# Side-chain replacements in a minibinder for a putative phage protein

The target was a putative phage protein (possible DNA packaging).

Target sequence: MLESVKLALRVTISDFDEEIQGLIDAAKRDLSISGVDVIDETDPLIRRAIITYCKAHFGYDNPDAERLQASYESLKEHLSLSFEYRAVDDNATS

Starting binder: SERQLRADGELADLYIQLVDAMKAGASREKVESILDKMRKVAEASGNPDFLKFYQRQYRNTMAKLKARDAQ

The two are predicted to dock like this:
């Protein structure tokens, strides 16, 4: 994911690697909290969700941040409602 | 690669269209049109994992259409 996110952000240097990895990890956590439990980095929708999150949050004063966040929220909502992204043990919390 | 970055974005958009169309009770022809676009994007990506994603969407959607058609 790091290399894909760096390409999407147009970042070529390693100075931001820890910050970008932190955003990737935050995106995965936010997806999990929302009920998107199958976090497979080979899945194109998971990849796009993570990339959009990172684009919305990387840097300061991003004029597109609001639009990117809305796009992320929309995709996250669709994934959270799909059985193929939900863990079976969601029903085992008894 | 940039081809994969374009492809994952296009597949995400098509997936949302597919889910929304199924919720709206769209015709089989409309649903198959969306799936065909997904196949073409997945094939053009050069990423076999994107093809596996498409195949999963195709199977799940055909099963839902069959159930819907059976009432």
């Amino acid at each position: 994911m790091l290399e894909s996110v760096k390409l999407a952000l147009r970042v070529t240097i390693s100075d931001f690697d820890e910050e970008i990895q932190g955003l990737i990890d935050a995106a995965k956590r936010d997806l999990s909290i929302s009920g998107v439990d199958v976090i497979d980095e080979t899945d194109p929708l998971i990849r796009r969700a993570i990339i959009t999150y990172c684009k919305a949050h990387f840097g300061y004063d991003n004029p597109d941040a609001e639009r990117l966040q809305a796009s992320y929220e929309s995709l996250k909502e669709h994934l959270s409602l799909s059985f193929e992204y939900r863990a079976v043990d969601d029903n085992a919390t008894s | 690669s940039e081809r994969q970055l374009r492809a994952d974005g296009e597949l995400a958009d098509l997936y949302i269209q597919l889910v929304d169309a199924m919720k709206a009770g769209a015709s089989r022809e409309k649903v198959e049109s969306i799936l065909d676009k997904m196949r073409k994007v997945a094939e053009a990506s050069g990423n076999p994992d994107f093809l596996k994603f498409y195949q999963r969407q195709y199977r799940n959607t055909m099963a839902k259409l069959k159930a819907r058609d059976a009432q």

All structures and binding effects described here were computed rather than measured.

Round 1. The first replacement was Y15D, in helix 1 of the starting binder, which served as the initial template. The tyrosine lay against the target's L45 and formed a hydrogen bond with its S82. Predicted binding was much weaker, and Y15 stayed. The variant could not be placed reliably on the target, so its contacts were unknown. Aspartate is short and charged, and probably made a poor substitute for a broad ring beside a leucine.

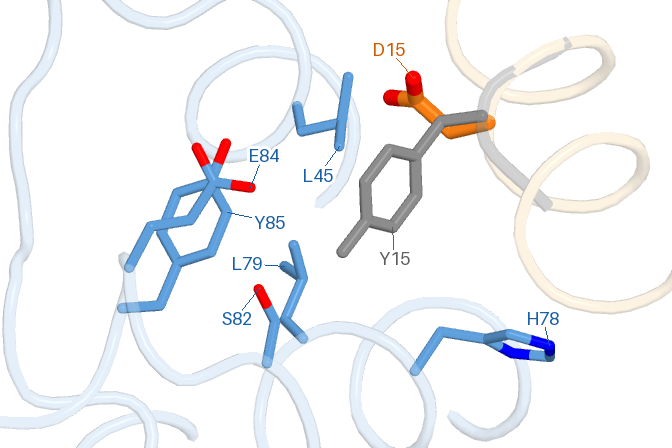
Y15D overlaid on the template's pose near target L45, H78, L79, S82, E84 and Y85, with the old side chain in gray, the new one in orange and target residues in blue. The close-ups each come from a single predicted structure, whose polar contacts are dashed; some don't hold up in repeat predictions, and the text doesn't count them.

Round 2. Q4S shortened a helix 1 glutamine that only grazed the target's R47. Predicted binding was about the same, and the template was retained. Serine made no consistent contact with the target, which suggested that the glutamine's light touch had been worth little.

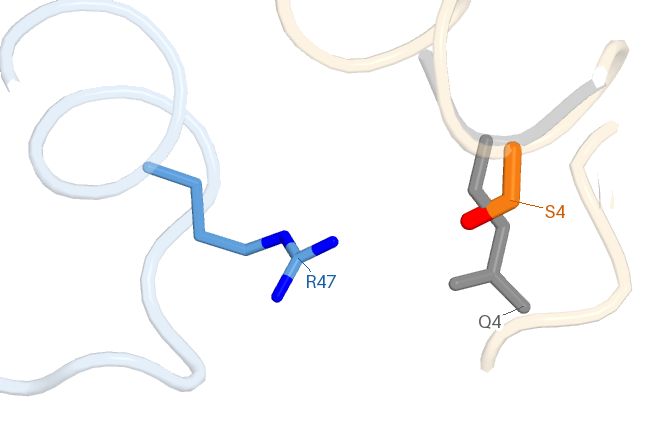
Q4S beside the target's R47.

Round 3. Also in helix 1, I16K put lysine in place of an isoleucine that rested on the target's L75 and H78. Binding was predicted to be far weaker, so isoleucine remained. No dependable binding arrangement emerged for the variant. A likely explanation is that this patch suits a compact, nonpolar side chain, whereas lysine brings a flexible chain and a charge that is costly to remove from water.

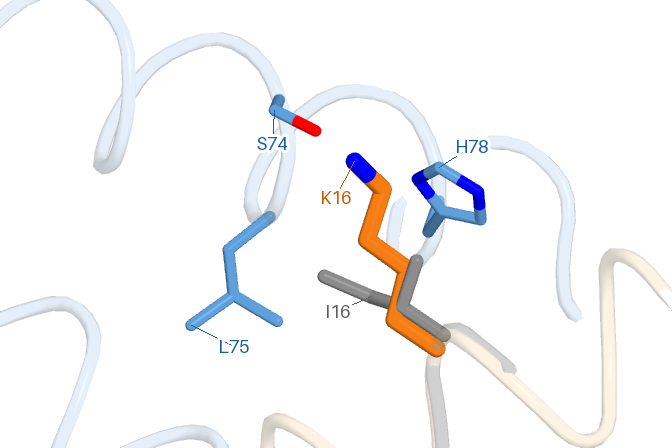
I16K overlaid on the template's pose, with target S74, L75 and H78.

Round 4. K23S exchanged a helix 1 lysine that had no persistent contact with the target. The change left predicted binding essentially level and was not kept. Serine made no lasting contact either, so neither length nor positive charge appeared to matter much here.

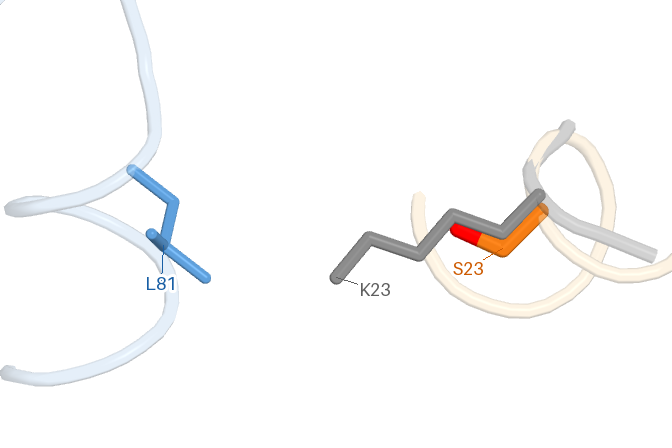
K23S and the target's L81.

Round 5. F53L+N60R altered the binder's helix 3. F53 sat against the target's P44 and L45, while N60 just brushed its E84. The pair gave much weaker predicted binding and was discarded. The binder adopted a different pose, in which L53 still met P44 and L45, and R60 lay against the target's H78 and hydrogen-bonded to it. The smaller leucine may have supported the original pose less well, or the long arginine may have favored another, but their effects could not be separated.

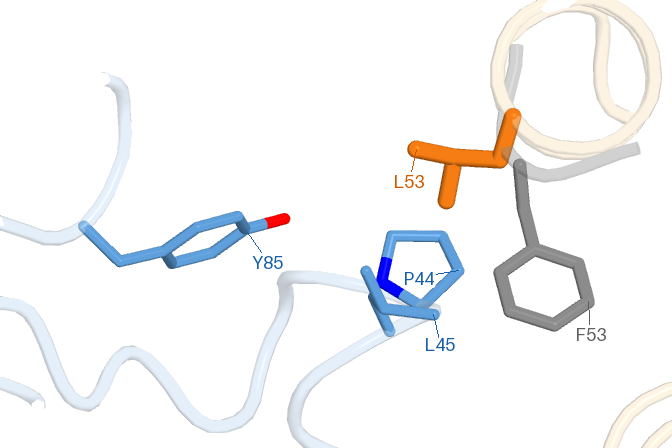
F53L with target P44, L45 and Y85, the earlier binder overlaid on the variant's pose.

Round 6. F53W enlarged the helix 3 ring that covered the target's P44 and L45. Predicted binding was stronger, and this design became the template. Tryptophan kept those nonpolar contacts and added hydrogen bonding with the target's D43 and Y85. Unlike phenylalanine, it carries a ring NH that can donate a hydrogen bond, which probably suited a hydrophobic patch bordered by polar groups.

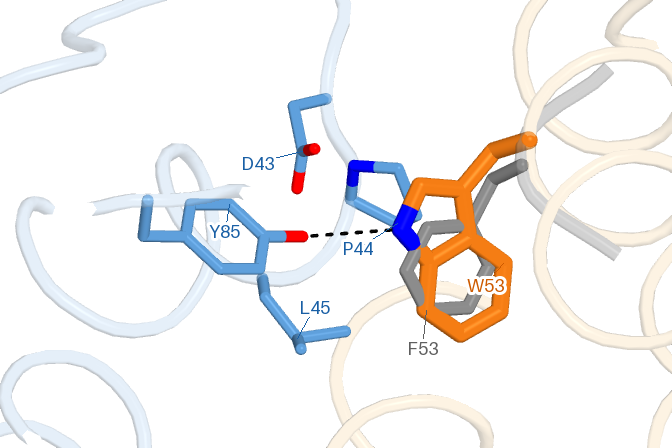
F53W among the target's D43, P44, L45 and Y85.

Round 7. On the W53 template, Y15L replaced the helix 1 tyrosine that touched the target's L45 and hydrogen-bonded to its S82. The result was far weaker predicted binding, and tyrosine was retained. Leucine still reached L45 but had no bond to S82. Taken with the aspartate result, this suggested that nonpolar character alone was insufficient, and that the site needed the reach and flat face of an aromatic ring.

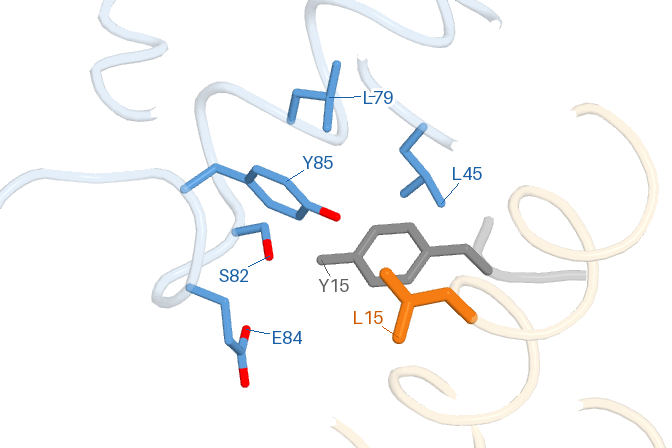
Y15L with target L45, L79, S82, E84 and Y85.

Round 8. D20N removed the charge from a helix 1 aspartate that was hydrogen-bonded to the target's H78. Predicted binding hardly moved, and D20 stayed. Asparagine only skimmed the histidine, so the original bond seemed dispensable, perhaps because water could satisfy the same groups.

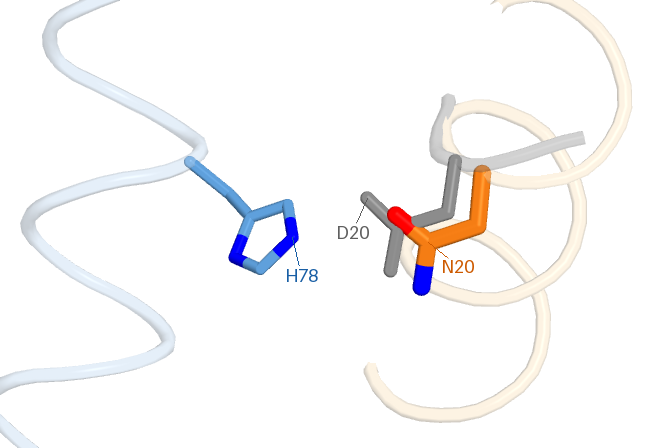
D20N next to the target's H78.

Round 9. G9Q gave a side chain to a helix 1 glycine that had marginal contact with the target's R48. The variant was predicted to bind about as well as the template and was not adopted. Glutamine did settle against R48. Contact between two flexible, polar side chains may have repaid little more than the cost of holding them still.

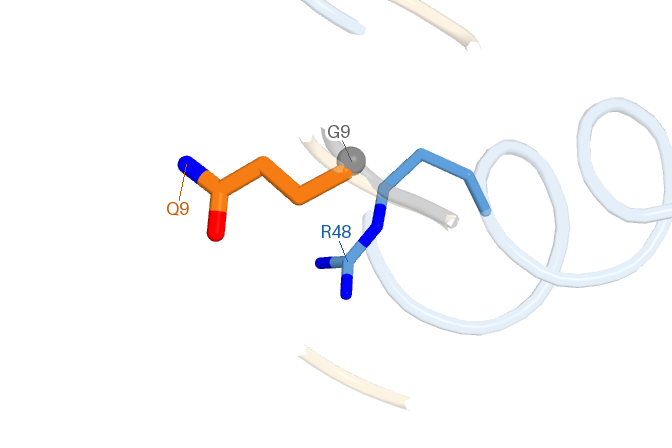
G9Q next to the target's R48.

Round 10. In helix 3, N60G removed the asparagine side chain that lightly touched the target's E84. There was no clear change in predicted binding, and the template stood. Glycine had no regular contact with the target, implying that the asparagine contributed little. This did not settle whether arginine at the same position had been harmful in round 5.

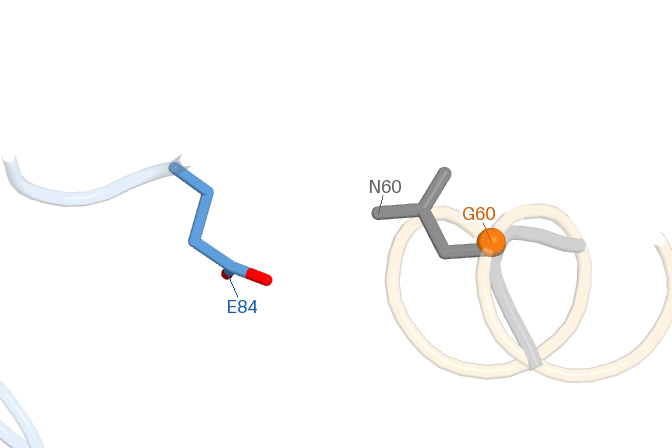
N60G near the target's E84.

Round 11. E2M+Y15F combined two replacements in helix 1. E2 leaned on the target's L7, and Y15 met its L45 and hydrogen-bonded to its S82. Together they made predicted binding stronger, and both entered the template. M2 stayed against L7, while F15 gave up the S82 bond and contacted the target's L45, H78 and L79. Methionine may be a better partner for leucine than charged glutamate, and the ring may have fitted more snugly without its hydroxyl. Neither replacement was tested alone, so the gain belonged to the pair. The result did suggest that leucine's problem in round 7 had been the missing ring more than the missing hydrogen bond.

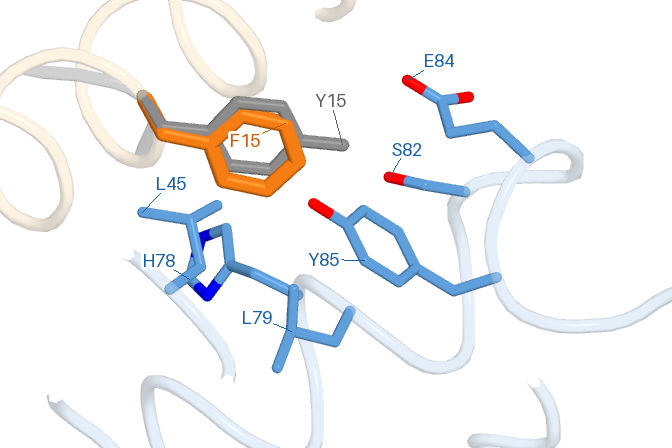
Y15F with target L45, H78, L79, S82, E84 and Y85.

Round 12. R56K exchanged one positive side chain for another in helix 3. The arginine had formed salt bridges with the target's D43 and E84 in the starting design, but in the current template it merely brushed D43. Predicted binding held roughly steady, and arginine stayed. Lysine found no stable partner on the target, and probably had little to lose in replacing so loosely engaged a residue.

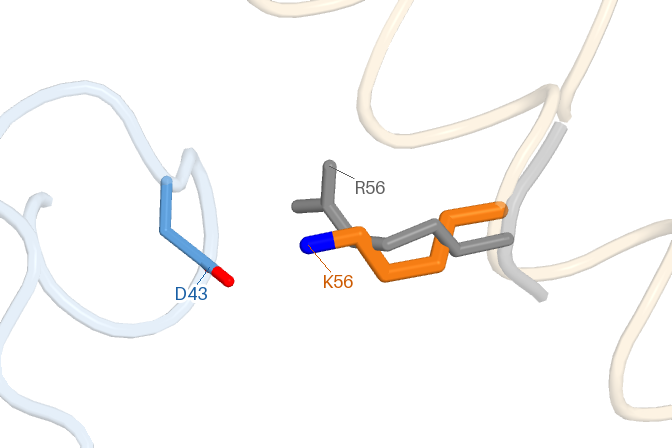
R56K beside the target's D43.

Round 13. K23R revisited the helix 1 lysine, which in this template had a faint contact with the target's L81. Binding was predicted to be similar, so the template was unchanged. Arginine touched L81 just as lightly. Like the earlier serine, it pointed to a tolerant position at the edge of the interface.

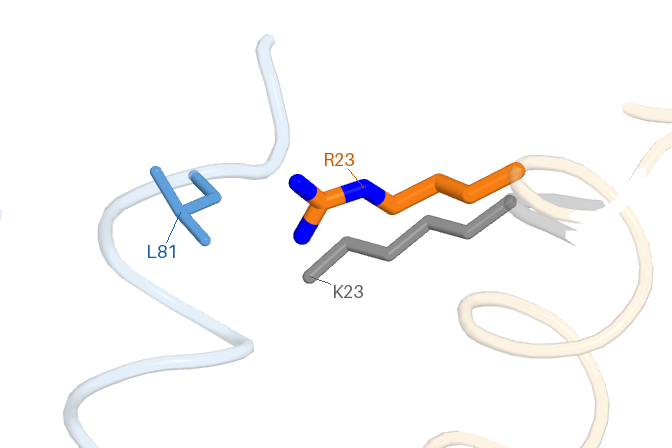
K23R and the target's L81.

Round 14. K64G removed a helix 3 side chain that lay against the target's F83. This made no appreciable difference to predicted binding and was not carried forward. Glycine lost the contact, while the binder's R56 regained its salt bridges with the target's D43 and E84. These changes may have offset each other, or both may have been minor.

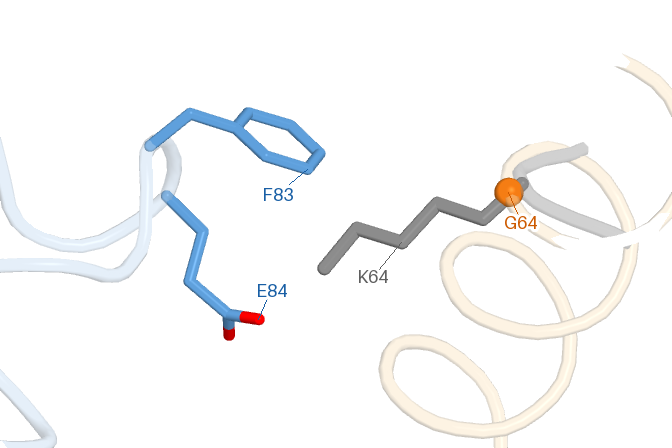
K64G near the target's F83 and E84.

Round 15. F15W put a larger ring in helix 1, where phenylalanine contacted the target's L45, H78 and L79. Predicted binding was comparable, and F15 remained. Tryptophan kept those partners and also reached the target's S82 and Y85. Elsewhere on the binder, R56 formed a salt bridge with the target's D43, but V19 lost contact with its H78. The site apparently accepted a larger aromatic, although the extra surface brought no net benefit.

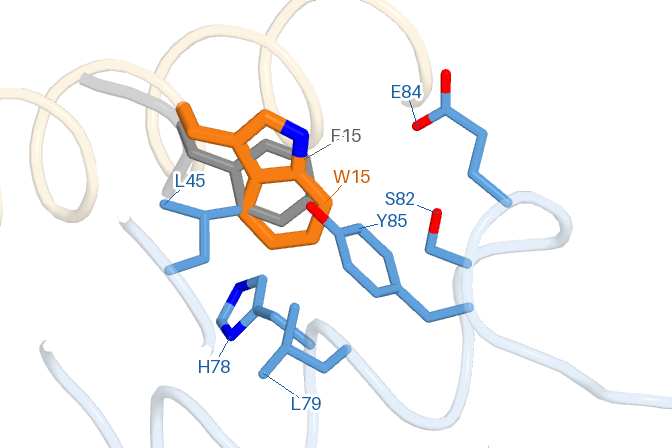
F15W with target L45, H78, L79, S82, E84 and Y85.

Round 16. K64P introduced proline into helix 3, in place of the lysine resting on the target's F83. Predicted binding again stayed near that of the template, which was retained. Proline made no sustained target contact. The binder's R56 paired with the target's D43 and E84, and its F15 slipped away from the target's L79. Proline usually disturbs helices, so its tolerance here may reflect a position near the chain's end and outside the main interface.

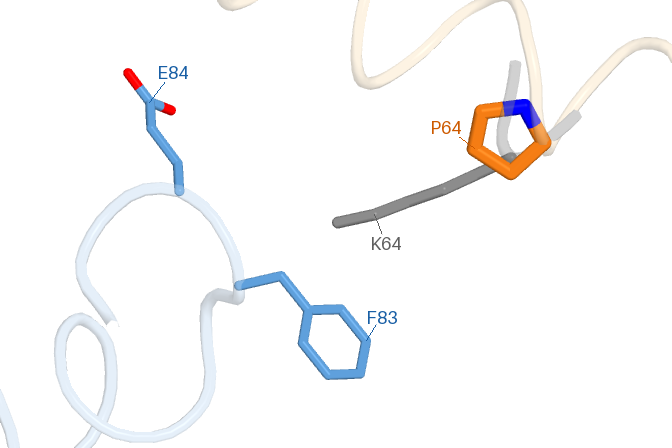
K64P near the target's F83 and E84.

Round 17. D8S replaced a helix 1 aspartate that contacted the target's P44 and R48 and formed salt bridges with its R47 and R48. Stronger binding was predicted, and the variant became the template. Serine stayed against P44 and hydrogen-bonded to R48, but the salt bridges were gone. The contacts alone did not explain the gain. One possibility is that a small neutral group cost less to bury beside the proline than a carboxylate did.

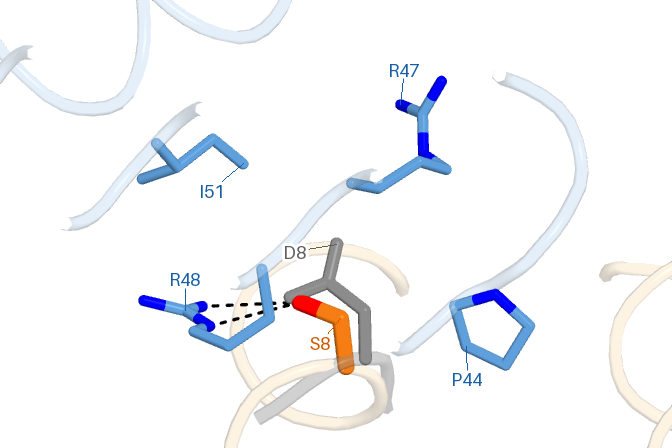
D8S among the target's P44, R47, R48 and I51.

The best design overall carried E2M+D8S+Y15F+F53W. Its predicted binding was much stronger than that of the starting binder, and its interface was modelled with confidence.

Final binder: SMRQLRASGELADLFIQLVDAMKAGASREKVESILDKMRKVAEASGNPDFLKWYQRQYRNTMAKLKARDAQ

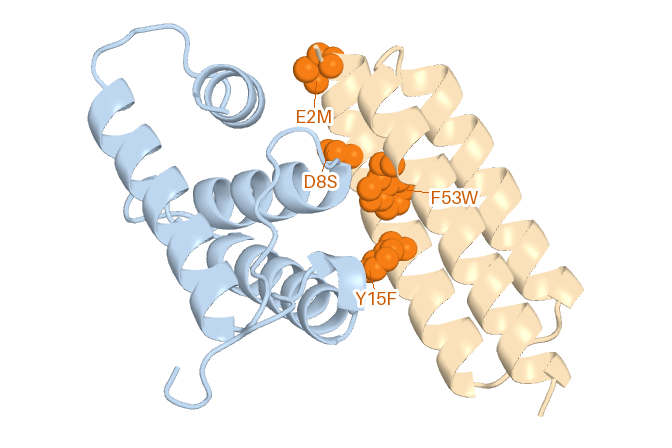
The final complex, with the target in pale blue, the binder in pale orange and the side chains that differ from the start as orange spheres.

For this target, the predictions favored nonpolar coverage of its P44, L45, L75 and H78 by the binder's helices 1 and 3. Binder position 15 needed an aromatic ring, with phenylalanine and tryptophan performing alike. Position 53 did best with tryptophan, which combined packing with hydrogen bonding to the target's D43 and Y85. Hydrophobic isoleucine suited position 16, and small, neutral serine was preferred to aspartate at position 8, despite the target's nearby arginines. Methionine at position 2 was supported only in combination with F15. The binder's L5, L11, A12, V19, D49, F50 and Q57 also contacted the target, but were never varied.

The predictions argued against aspartate or leucine at binder position 15, lysine at 16, and the F53L+N60R combination. The single replacements tried at 4, 9, 20, 23, 56, 60 and 64 made little difference. Overall, the models favored well-fitted rings and nonpolar side chains at the center of the interface over additional salt bridges or contacts around its edge.